Reshaping a nanobody against a bacterial biotin ligase

The surface this nanobody covers is a patch of loops and helices, with small nonpolar side chains at its centre and polar and acidic ones at its edge. It belongs to a biotin--[biotin carboxyl-carrier protein] ligase from a bacterial candidate phylum. All structures and binding effects here come from computed models of the complex, and none is measured.

Target sequence: MIATDLLSVEGIRRGLGASTVGRQLYLFGEVQSTNVALRSLAREGAVEGTVVLAESQRAGRGRLGREWFSPSGVNLYASVLFRPHFAPRQAPCFSFIASLAAADAVKELGPSPAIKWPNDLLVDRKKVAGSLVECATRGDEIEFLILGIGINVNVPLSALRAALGLAGVNATSLAAVLGQEVDRNALAASYLTHLDGWARRYKAGGPEPILAAWRERDILTGRRIEVRGEGGGFEGRALGVDGDGHLLVDDSHGQRHIALSEEIRILE

Starting nanobody: QVQLQESGGGLVQAGGSLRLSCAASGNISSINDMGWYRQAPGKEREFVAAITRRGNAFYADSVKGRFTISRDNAKNTVYLQMNSLKPEDTAVYYCASGDAIYWGQGTQVTVSS

This is the structural model for those sequences.
Amino acid sequence: MIATDLLSVEGIRRGLGASTVGRQLYLFGEVQSTNVALRSLAREGAVEGTVVLAESQRAGRGRLGREWFSPSGVNLYASVLFRPHFAPRQAPCFSFIASLAAADAVKELGPSPAIKWPNDLLVDRKKVAGSLVECATRGDEIEFLILGIGINVNVPLSALRAALGLAGVNATSLAAVLGQEVDRNALAASYLTHLDGWARRYKAGGPEPILAAWRERDILTGRRIEVRGEGGGFEGRALGVDGDGHLLVDDSHGQRHIALSEEIRILE
Amino acid sequence: QVQLQESGGGLVQAGGSLRLSCAASGNISSINDMGWYRQAPGKEREFVAAITRRGNAFYADSVKGRFTISRDNAKNTVYLQMNSLKPEDTAVYYCASGDAIYWGQGTQVTVSS
Repeated sequence: MIATDLLSVEGIRRGLGASTVGRQLYLFGEVQSTNVALRSLAREGAVEGTVVLAESQRAGRGRLGREWFSPSGVNLYASVLFRPHFAPRQAPCFSFIASLAAADAVKELGPSPAIKWPNDLLVDRKKVAGSLVECATRGDEIEFLILGIGINVNVPLSALRAALGLAGVNATSLAAVLGQEVDRNALAASYLTHLDGWARRYKAGGPEPILAAWRERDILTGRRIEVRGEGGGFEGRALGVDGDGHLLVDDSHGQRHIALSEEIRILE
Repeated sequence: QVQLQESGGGLVQAGGSLRLSCAASGNISSINDMGWYRQAPGKEREFVAAITRRGNAFYADSVKGRFTISRDNAKNTVYLQMNSLKPEDTAVYYCASGDAIYWGQGTQVTVSS
């Protein structure tokens, strides 16, 4: 069997069973972002479970207007389309399935990953993956939901640090953690398979199974953190996520805050 | 334990070319990616280029389009082809493993105007 560093639809499908996620796979050499490409397909009627993968992204998207460093041939950039029947306020909790699926896929390689609210996947306290949920709404309903993920798989740490500057001190790749290259086709198939499983658990039991699993992987609870957002920054102790997937924080004055999408820094 | 040995440095006029080599020996199975850094007098060491085992190459903006990194896995050797050299490329060039644990001794590159 020939091991290949290139993504291939056939290579990924070998790892997928009767999964709804990944029944339609689109693999591109380069896109602006996989979320943008999939949004176009969704507006043209693509079905739930449609996946867009790319070898590189010209303008990869992170949270809060940031870029996701997306070099060719070394990482995983994937977006998955959902057409859920729940309200938009439930999207943050639903989106946790990306981090859970990535955690499951990474754990199969050996490491014990953790999740930093809302969507960062960490190994040894350094970021290996980030996810981004985007919704299209019609009135009070979700027309479709796009769940994108970027995973640092085989990218050299030197390149990652050069691209990310100071933030690069807190980033790593799976290959760097393991000391060897990772099969990206196998990883993609594992991620998509686990994502399908978590999506099905959400459909069957609502948010609670997702929240329970997420809390087991949560790195923030009990730690002193800095919260930076629209109303300015503050420090406090993370209490975990509420039923809607928002972060609860007690500040030093005993006041409880709810963080919705703010940037979090672990202080200790 | 891994040893990294650079060669190919020297003095060259602006606009000229040099090719650096980095041979790896020892427990090389623990090395996945390899790269080049450089350090000019009075400055911090900076990233130049990196290459994965499968040949995916990465470059600092300051050298992109002028430098090319390559590797020969059978020889455990990484190369840096430096074209269109400028005086600001003057530095000691270091070969390093991707995890920055193993470093070569460095080779001087001097680009005269």

Residues are numbered sequentially along each chain, not by an antibody scheme. Every mutation is in the nanobody, and each variant is built on and compared with the best design so far.

What happens with R54N and N56Q in CDR2? Arg54 lies against the target's Asp5 and Glu181, and Asn56 against its Val74. The variant ranks lower and is dropped. It has no reliable placement on the target, so neither mutation's effect can be traced.

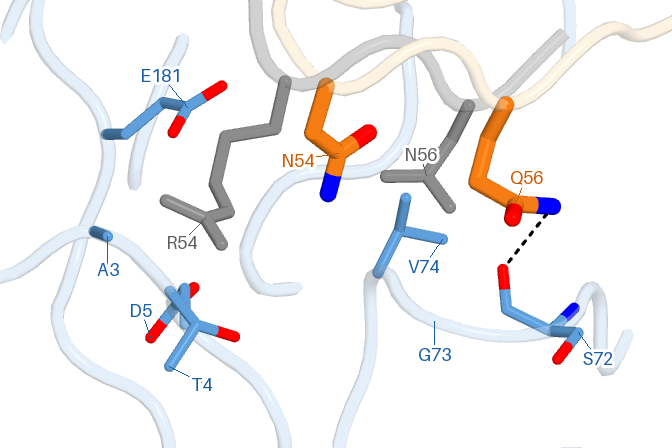
R54N and N56Q near the target's Asp5, Val74 and Glu181, with old side chains gray, new ones orange and target residues blue. Dashes in these pictures mark polar contacts in a single prediction; only those that persist from model to model count as bonds in the text.

How do N32R, D33F, R54Y and F58I fare together? In CDR1, Asn32 touches the target's Gln180 and Asp33 its Pro156. Arg54 meets the target's acidic edge, while Phe58 in CDR2 spans its Pro71, Val74, Val155, Pro156 and Ala159. The combination is predicted to be deleterious. Its binding position is uncertain, and no single mutation can be blamed.

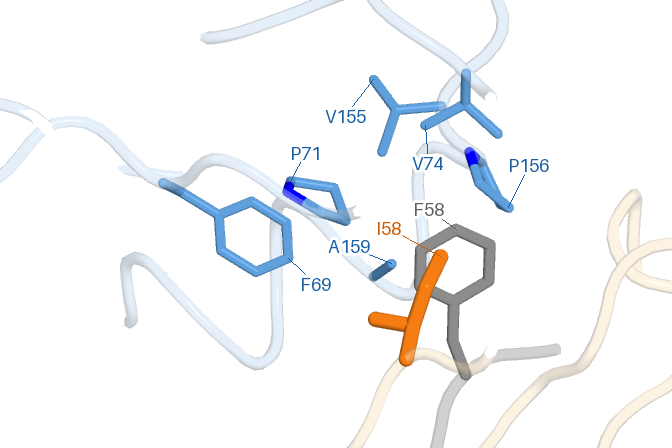
F58I among the target's Pro71, Val74, Val155, Pro156 and Ala159.

What does A50V do? Ala50, in CDR2, rests its methyl group on the target's Pro156. The modelled interface improves greatly, and this becomes the best design so far. Val50 touches the same proline, and its branched side chain probably fills the space beside the nonpolar ring more fully. The gain comes even though the nanobody's Asp33 now sits near the like charge of the target's Glu181.

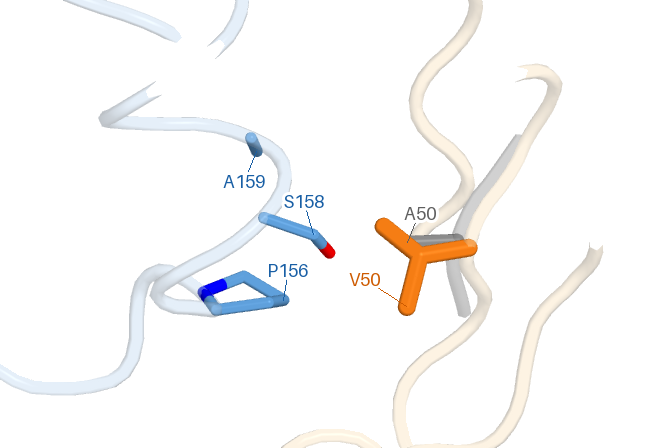
A50V beside the target's Pro156, Ser158 and Ala159.

What follows from F58S? The Phe58 ring now covers the target's Pro71, Val74, Pro156 and Ala159. This variant ranks far worse, with no dependable model of the complex. A small polar serine would presumably leave that nonpolar patch uncovered.

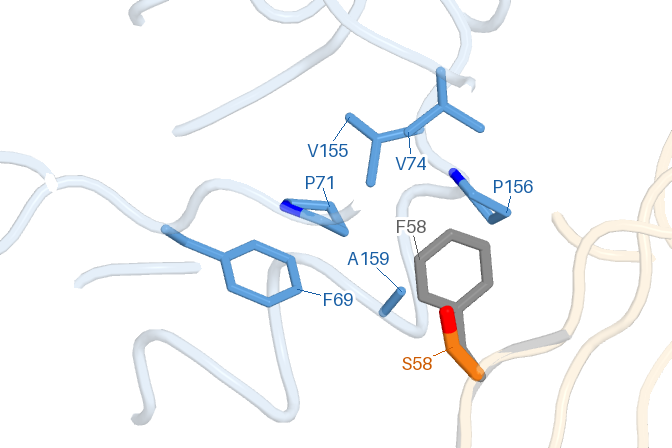
F58S near the target's Pro71, Val74 and Pro156, overlaid on the earlier design's pose.

And F58Y, which adds a hydroxyl to the ring on that same patch? It is predicted to bind much more weakly, and its placement is unresolved. An aromatic ring alone is evidently not enough, perhaps because the hydroxyl finds neither room nor a polar partner.

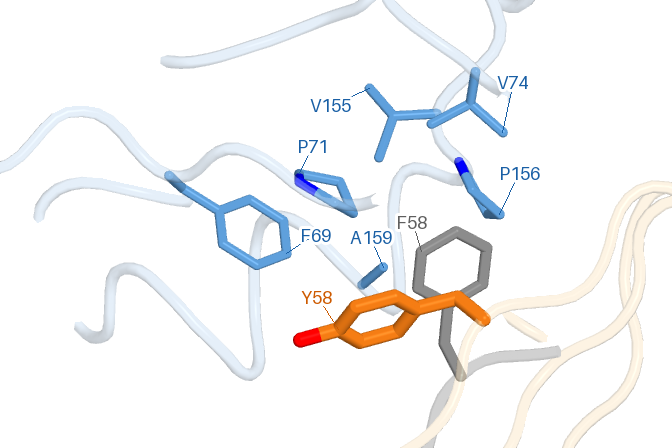
F58Y with the target's Pro71, Val74, Pro156 and Ala159.

What about D33N with F58L? Asp33 touches the target's Pro156 and lies near its Glu181, while Phe58 covers the nonpolar patch. The pair ranks far lower and yields no trustworthy pose. Leucine may lack the flat reach of phenylalanine, but its effect cannot be separated from that of D33N.

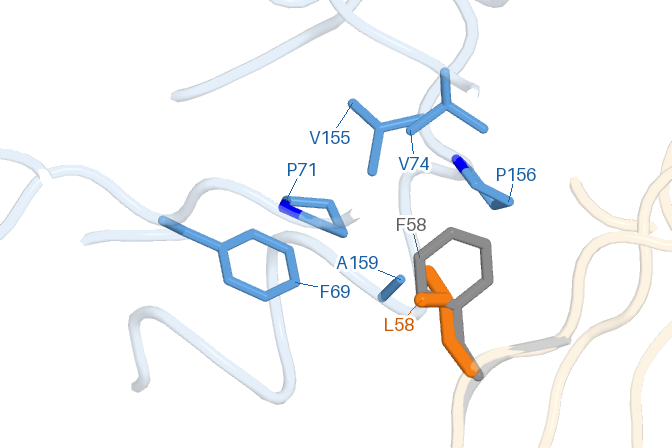
F58L near the target's Val74 and Pro156, overlaid on the earlier design's pose.

How does D33I fare alone, replacing the acid beside the target's Pro156 and Glu181 with a nonpolar side chain? It is predicted to be strongly deleterious, and the nanobody has no clear position. Removing a possible repulsion is therefore no guarantee of a gain, and the contacts do not explain the loss.

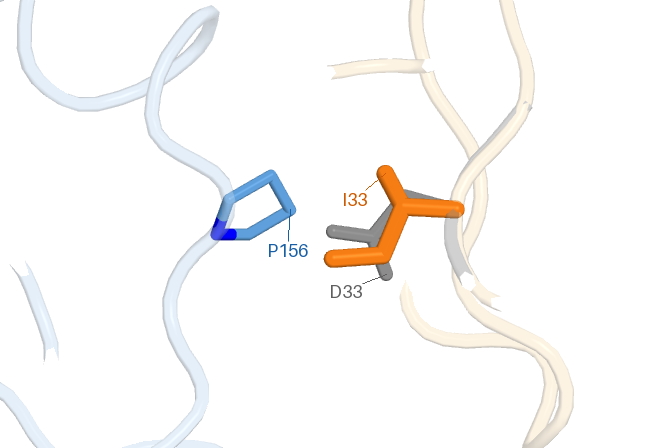
D33I beside the target's Pro156, overlaid on the earlier design's pose.

What comes of V50Y, R53Y, R54K and N56D, all in CDR2? Val50 sits on the target's Pro156, Arg53 grazes its Glu181, and Asn56 touches its Val74. In the best design so far, Arg54 contacts the target's Ile2 and forms salt bridges with its Asp5 and Glu181. The modelled interface deteriorates sharply, leaving no credible pose. Tyrosine may be too bulky at position 50, though any of the mutations could contribute.

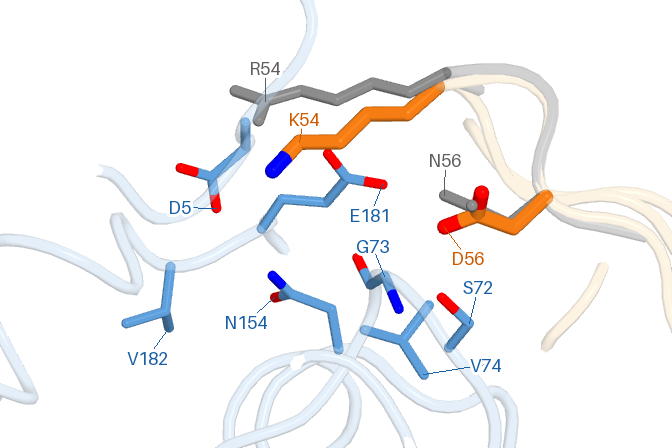
R54K and N56D near the target's Asp5, Val74 and Glu181, overlaid on the earlier design's pose.

What does N56S do by itself, shortening the side chain that lies on the target's Val74? The variant ranks far worse. Ser56 only brushes the target's Ser72 and Val74, which suggests that this position needs enough reach to cover the valine.

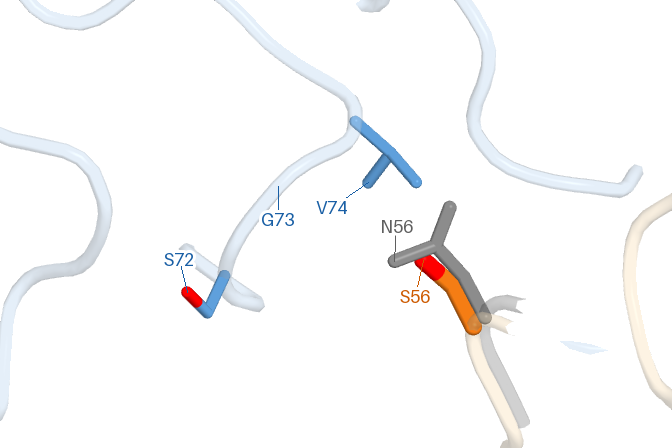
N56S beside the target's Ser72, Gly73 and Val74.

How do V50E, R54H, N56S and F58V behave together? Val50, Asn56 and Phe58 cover the target's nonpolar centre around Pro156 and Val74, and Arg54 pairs with its acidic edge. Binding is predicted to be much weaker, and the complex cannot be modelled with confidence. N56S is already costly alone, and a charge beside the proline could add to the cost.

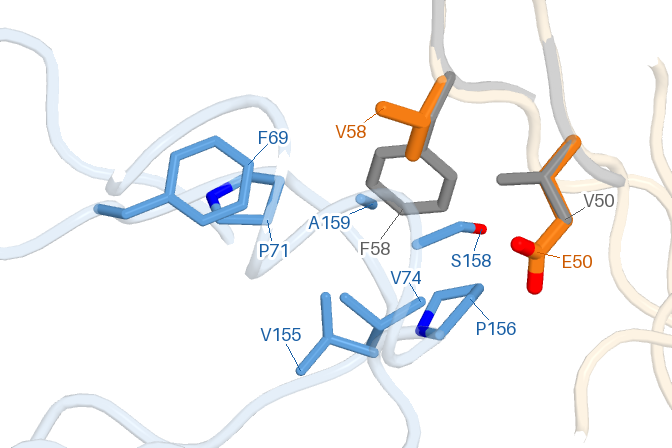
F58V and V50E around the target's Pro156, overlaid on the earlier design's pose.

What is the effect of N32Y, V50A, N56V and I101K? Asn32 now touches the target's Glu181, Val50 its Pro156 and Asn56 its Val74, while Ile101 in CDR3 makes no lasting contact. This variant ranks lower. Tyr32 lies against the target's Asn154, Ala175, Gln180 and Glu181, hydrogen bonding to the Asn154 backbone and to Glu181. Ala50 and Val56 keep their predecessors' partners, Lys101 stays clear, and Asp33 is no longer near the target's Glu181. Undoing A50V plausibly outweighs whatever the tyrosine adds.

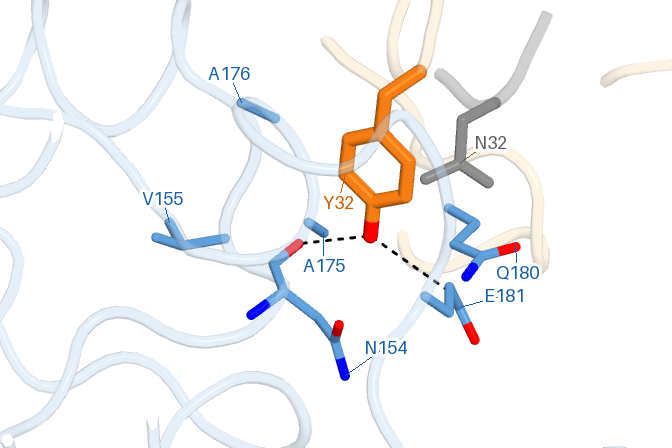
N32Y among the target's Asn154, Ala175, Gln180 and Glu181.

What about V50T, which swaps a methyl for a hydroxyl in the side chain on the target's Pro156? The modelled interface deteriorates. Thr50 still touches the proline, and the nanobody's Asp33 loses its like-charge neighbour. Since threonine and valine have similar shapes, the likely cost is a polar group against a nonpolar ring.

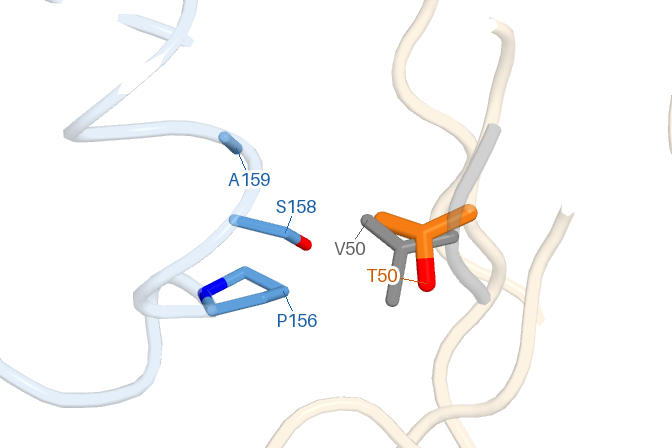
V50T beside the target's Pro156, Ser158 and Ala159.

Where do D33N, V50P, R54H and F58I lead? Asp33, Val50 and Phe58 all touch the target's Pro156, and Arg54 bridges to its Asp5 and Glu181. The set ranks far lower, without a settled pose. Proline could distort the nanobody's strand and isoleucine could cover less than the ring, but neither is isolated here.

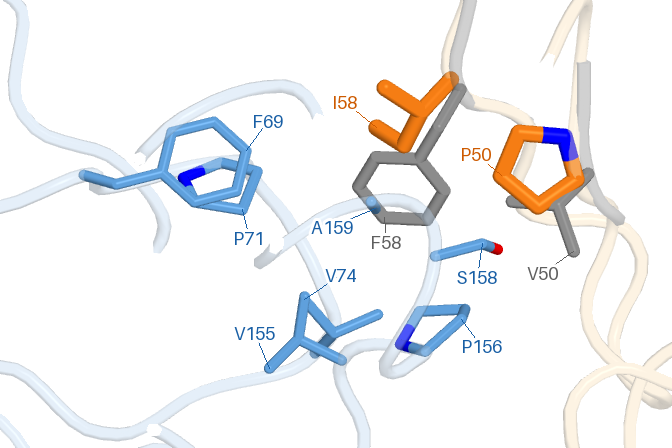
F58I and V50P around the target's Pro156, overlaid on the earlier design's pose.

What results from R54S with N56I? Arg54 holds those salt bridges and touches the target's Ile2, while Asn56 rests on its Val74. The pair is predicted to be beneficial, and the variant becomes the best design so far. Ser54 hydrogen bonds to the target's Glu181 through both side chain and backbone, and the backbone of the nanobody's Arg53 joins in. Ile56 lies on the target's Val74. Short-range hydrogen bonds may stand in for the salt bridges while isoleucine suits the nonpolar valine, but the credit cannot be divided.

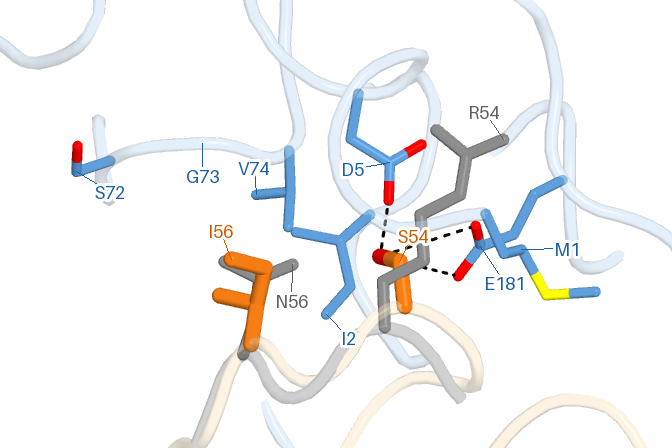
R54S and N56I near the target's Asp5, Val74 and Glu181.

How do D33Y, R53A, I56V and F58Y fare? Asp33 sits by the target's Pro156 and Glu181, the Arg53 backbone bonds to that glutamate, Ile56 touches the target's Val74, and Phe58 covers the nonpolar patch. The variant ranks far worse and has no reliable placement. F58Y, strongly deleterious alone in the earlier model, could be reason enough.

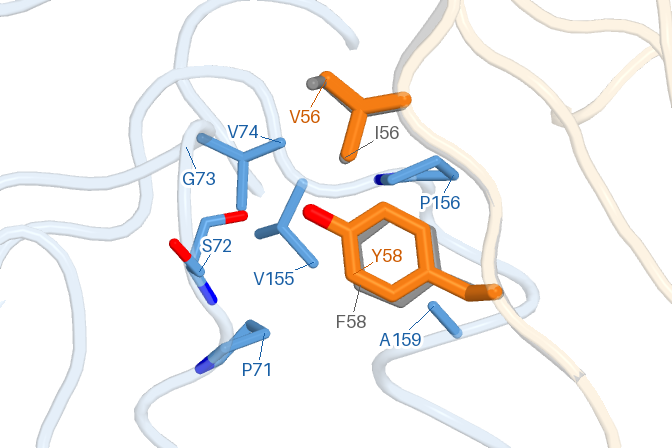
F58Y and I56V near the target's Pro71, Val74 and Pro156, overlaid on the earlier design's pose.

What does T52S do, taking a methyl from a CDR2 residue that touches the target's Pro156? It is predicted to bind far more weakly. Ser52 leaves the proline and only skims the target's Glu181, and the nanobody's Arg53 loses its backbone bond to that residue. The methyl probably both covers the proline and helps position the loop.

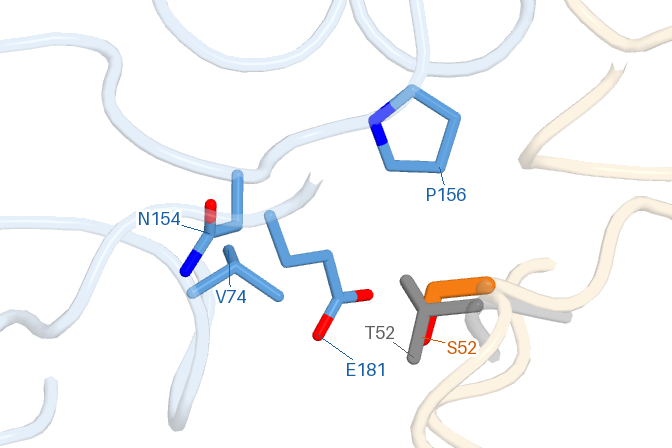
T52S between the target's Pro156 and Glu181.

What happens with S30N, N32Y, T52I and I101K? Ser30, in CDR1, grazes the target's Gly179, and Asn32 lightly touches its Ala175, Gly179, Gln180 and Glu181. Thr52 sits on the target's Pro156, and Ile101 has no stable partner. The variant ranks higher, and all its mutations are kept.

Tyr32 now lies across the target's Pro156, Ala175, Ala176 and Gly179, and Ile52 meets its Pro156 and Glu181. Asn30 remains marginal and Lys101 stays clear. Elsewhere, Ile56 reaches the target's Gly73, while Asp99 in CDR3 touches its Leu157 and hydrogen bonds to that residue's backbone. Asp33 no longer touches the proline or sits near the glutamate. Fuller nonpolar cover of the proline is a plausible cause, though no mutation is isolated, and N32Y and I101K also appear in a lower-ranking variant.

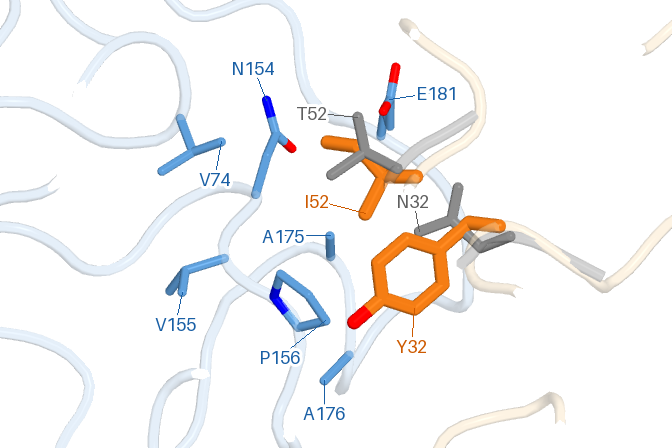
N32Y and T52I near the target's Pro156, Ala175, Ala176 and Glu181.

This is the best design overall, carrying S30N, N32Y, A50V, T52I, R54S, N56I and I101K. It ranks far above the start, and its interface is predicted with confidence.

Final nanobody: QVQLQESGGGLVQAGGSLRLSCAASGNISNIYDMGWYRQAPGKEREFVAVIIRSGIAFYADSVKGRFTISRDNAKNTVYLQMNSLKPEDTAVYYCASGDAKYWGQGTQVTVSS

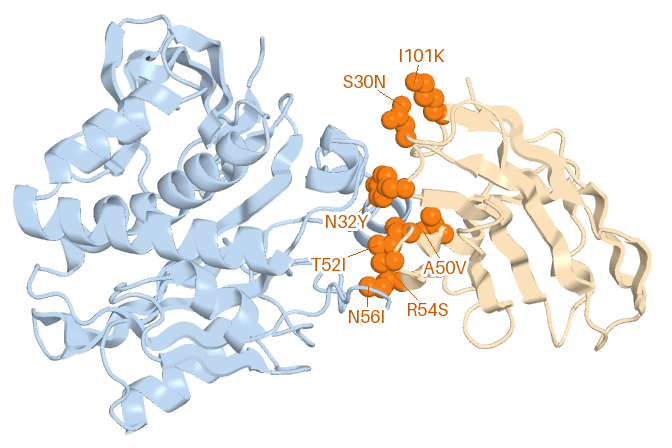
The whole final complex, with the target pale blue, the nanobody pale orange and side chains that differ from the start as orange spheres.

The predictions favor a binder that surrounds the target's Pro156 with nonpolar side chains: valine at position 50, a branched residue such as isoleucine at 52 and, less certainly, tyrosine at 32. Phenylalanine at 58 and isoleucine at 56 extend that cover to the target's Val74. At the edges, the best model uses Ser54 to hydrogen bond with the target's Glu181, Asp99 to hold its Leu157 backbone, and framework Phe47 to cover its Ser158 and Ala162. The predictions argue against serine at 52 or 56, alanine or threonine at 50, and isoleucine at 33. Phe58 is best left alone, since every variant that replaces it ranks lower.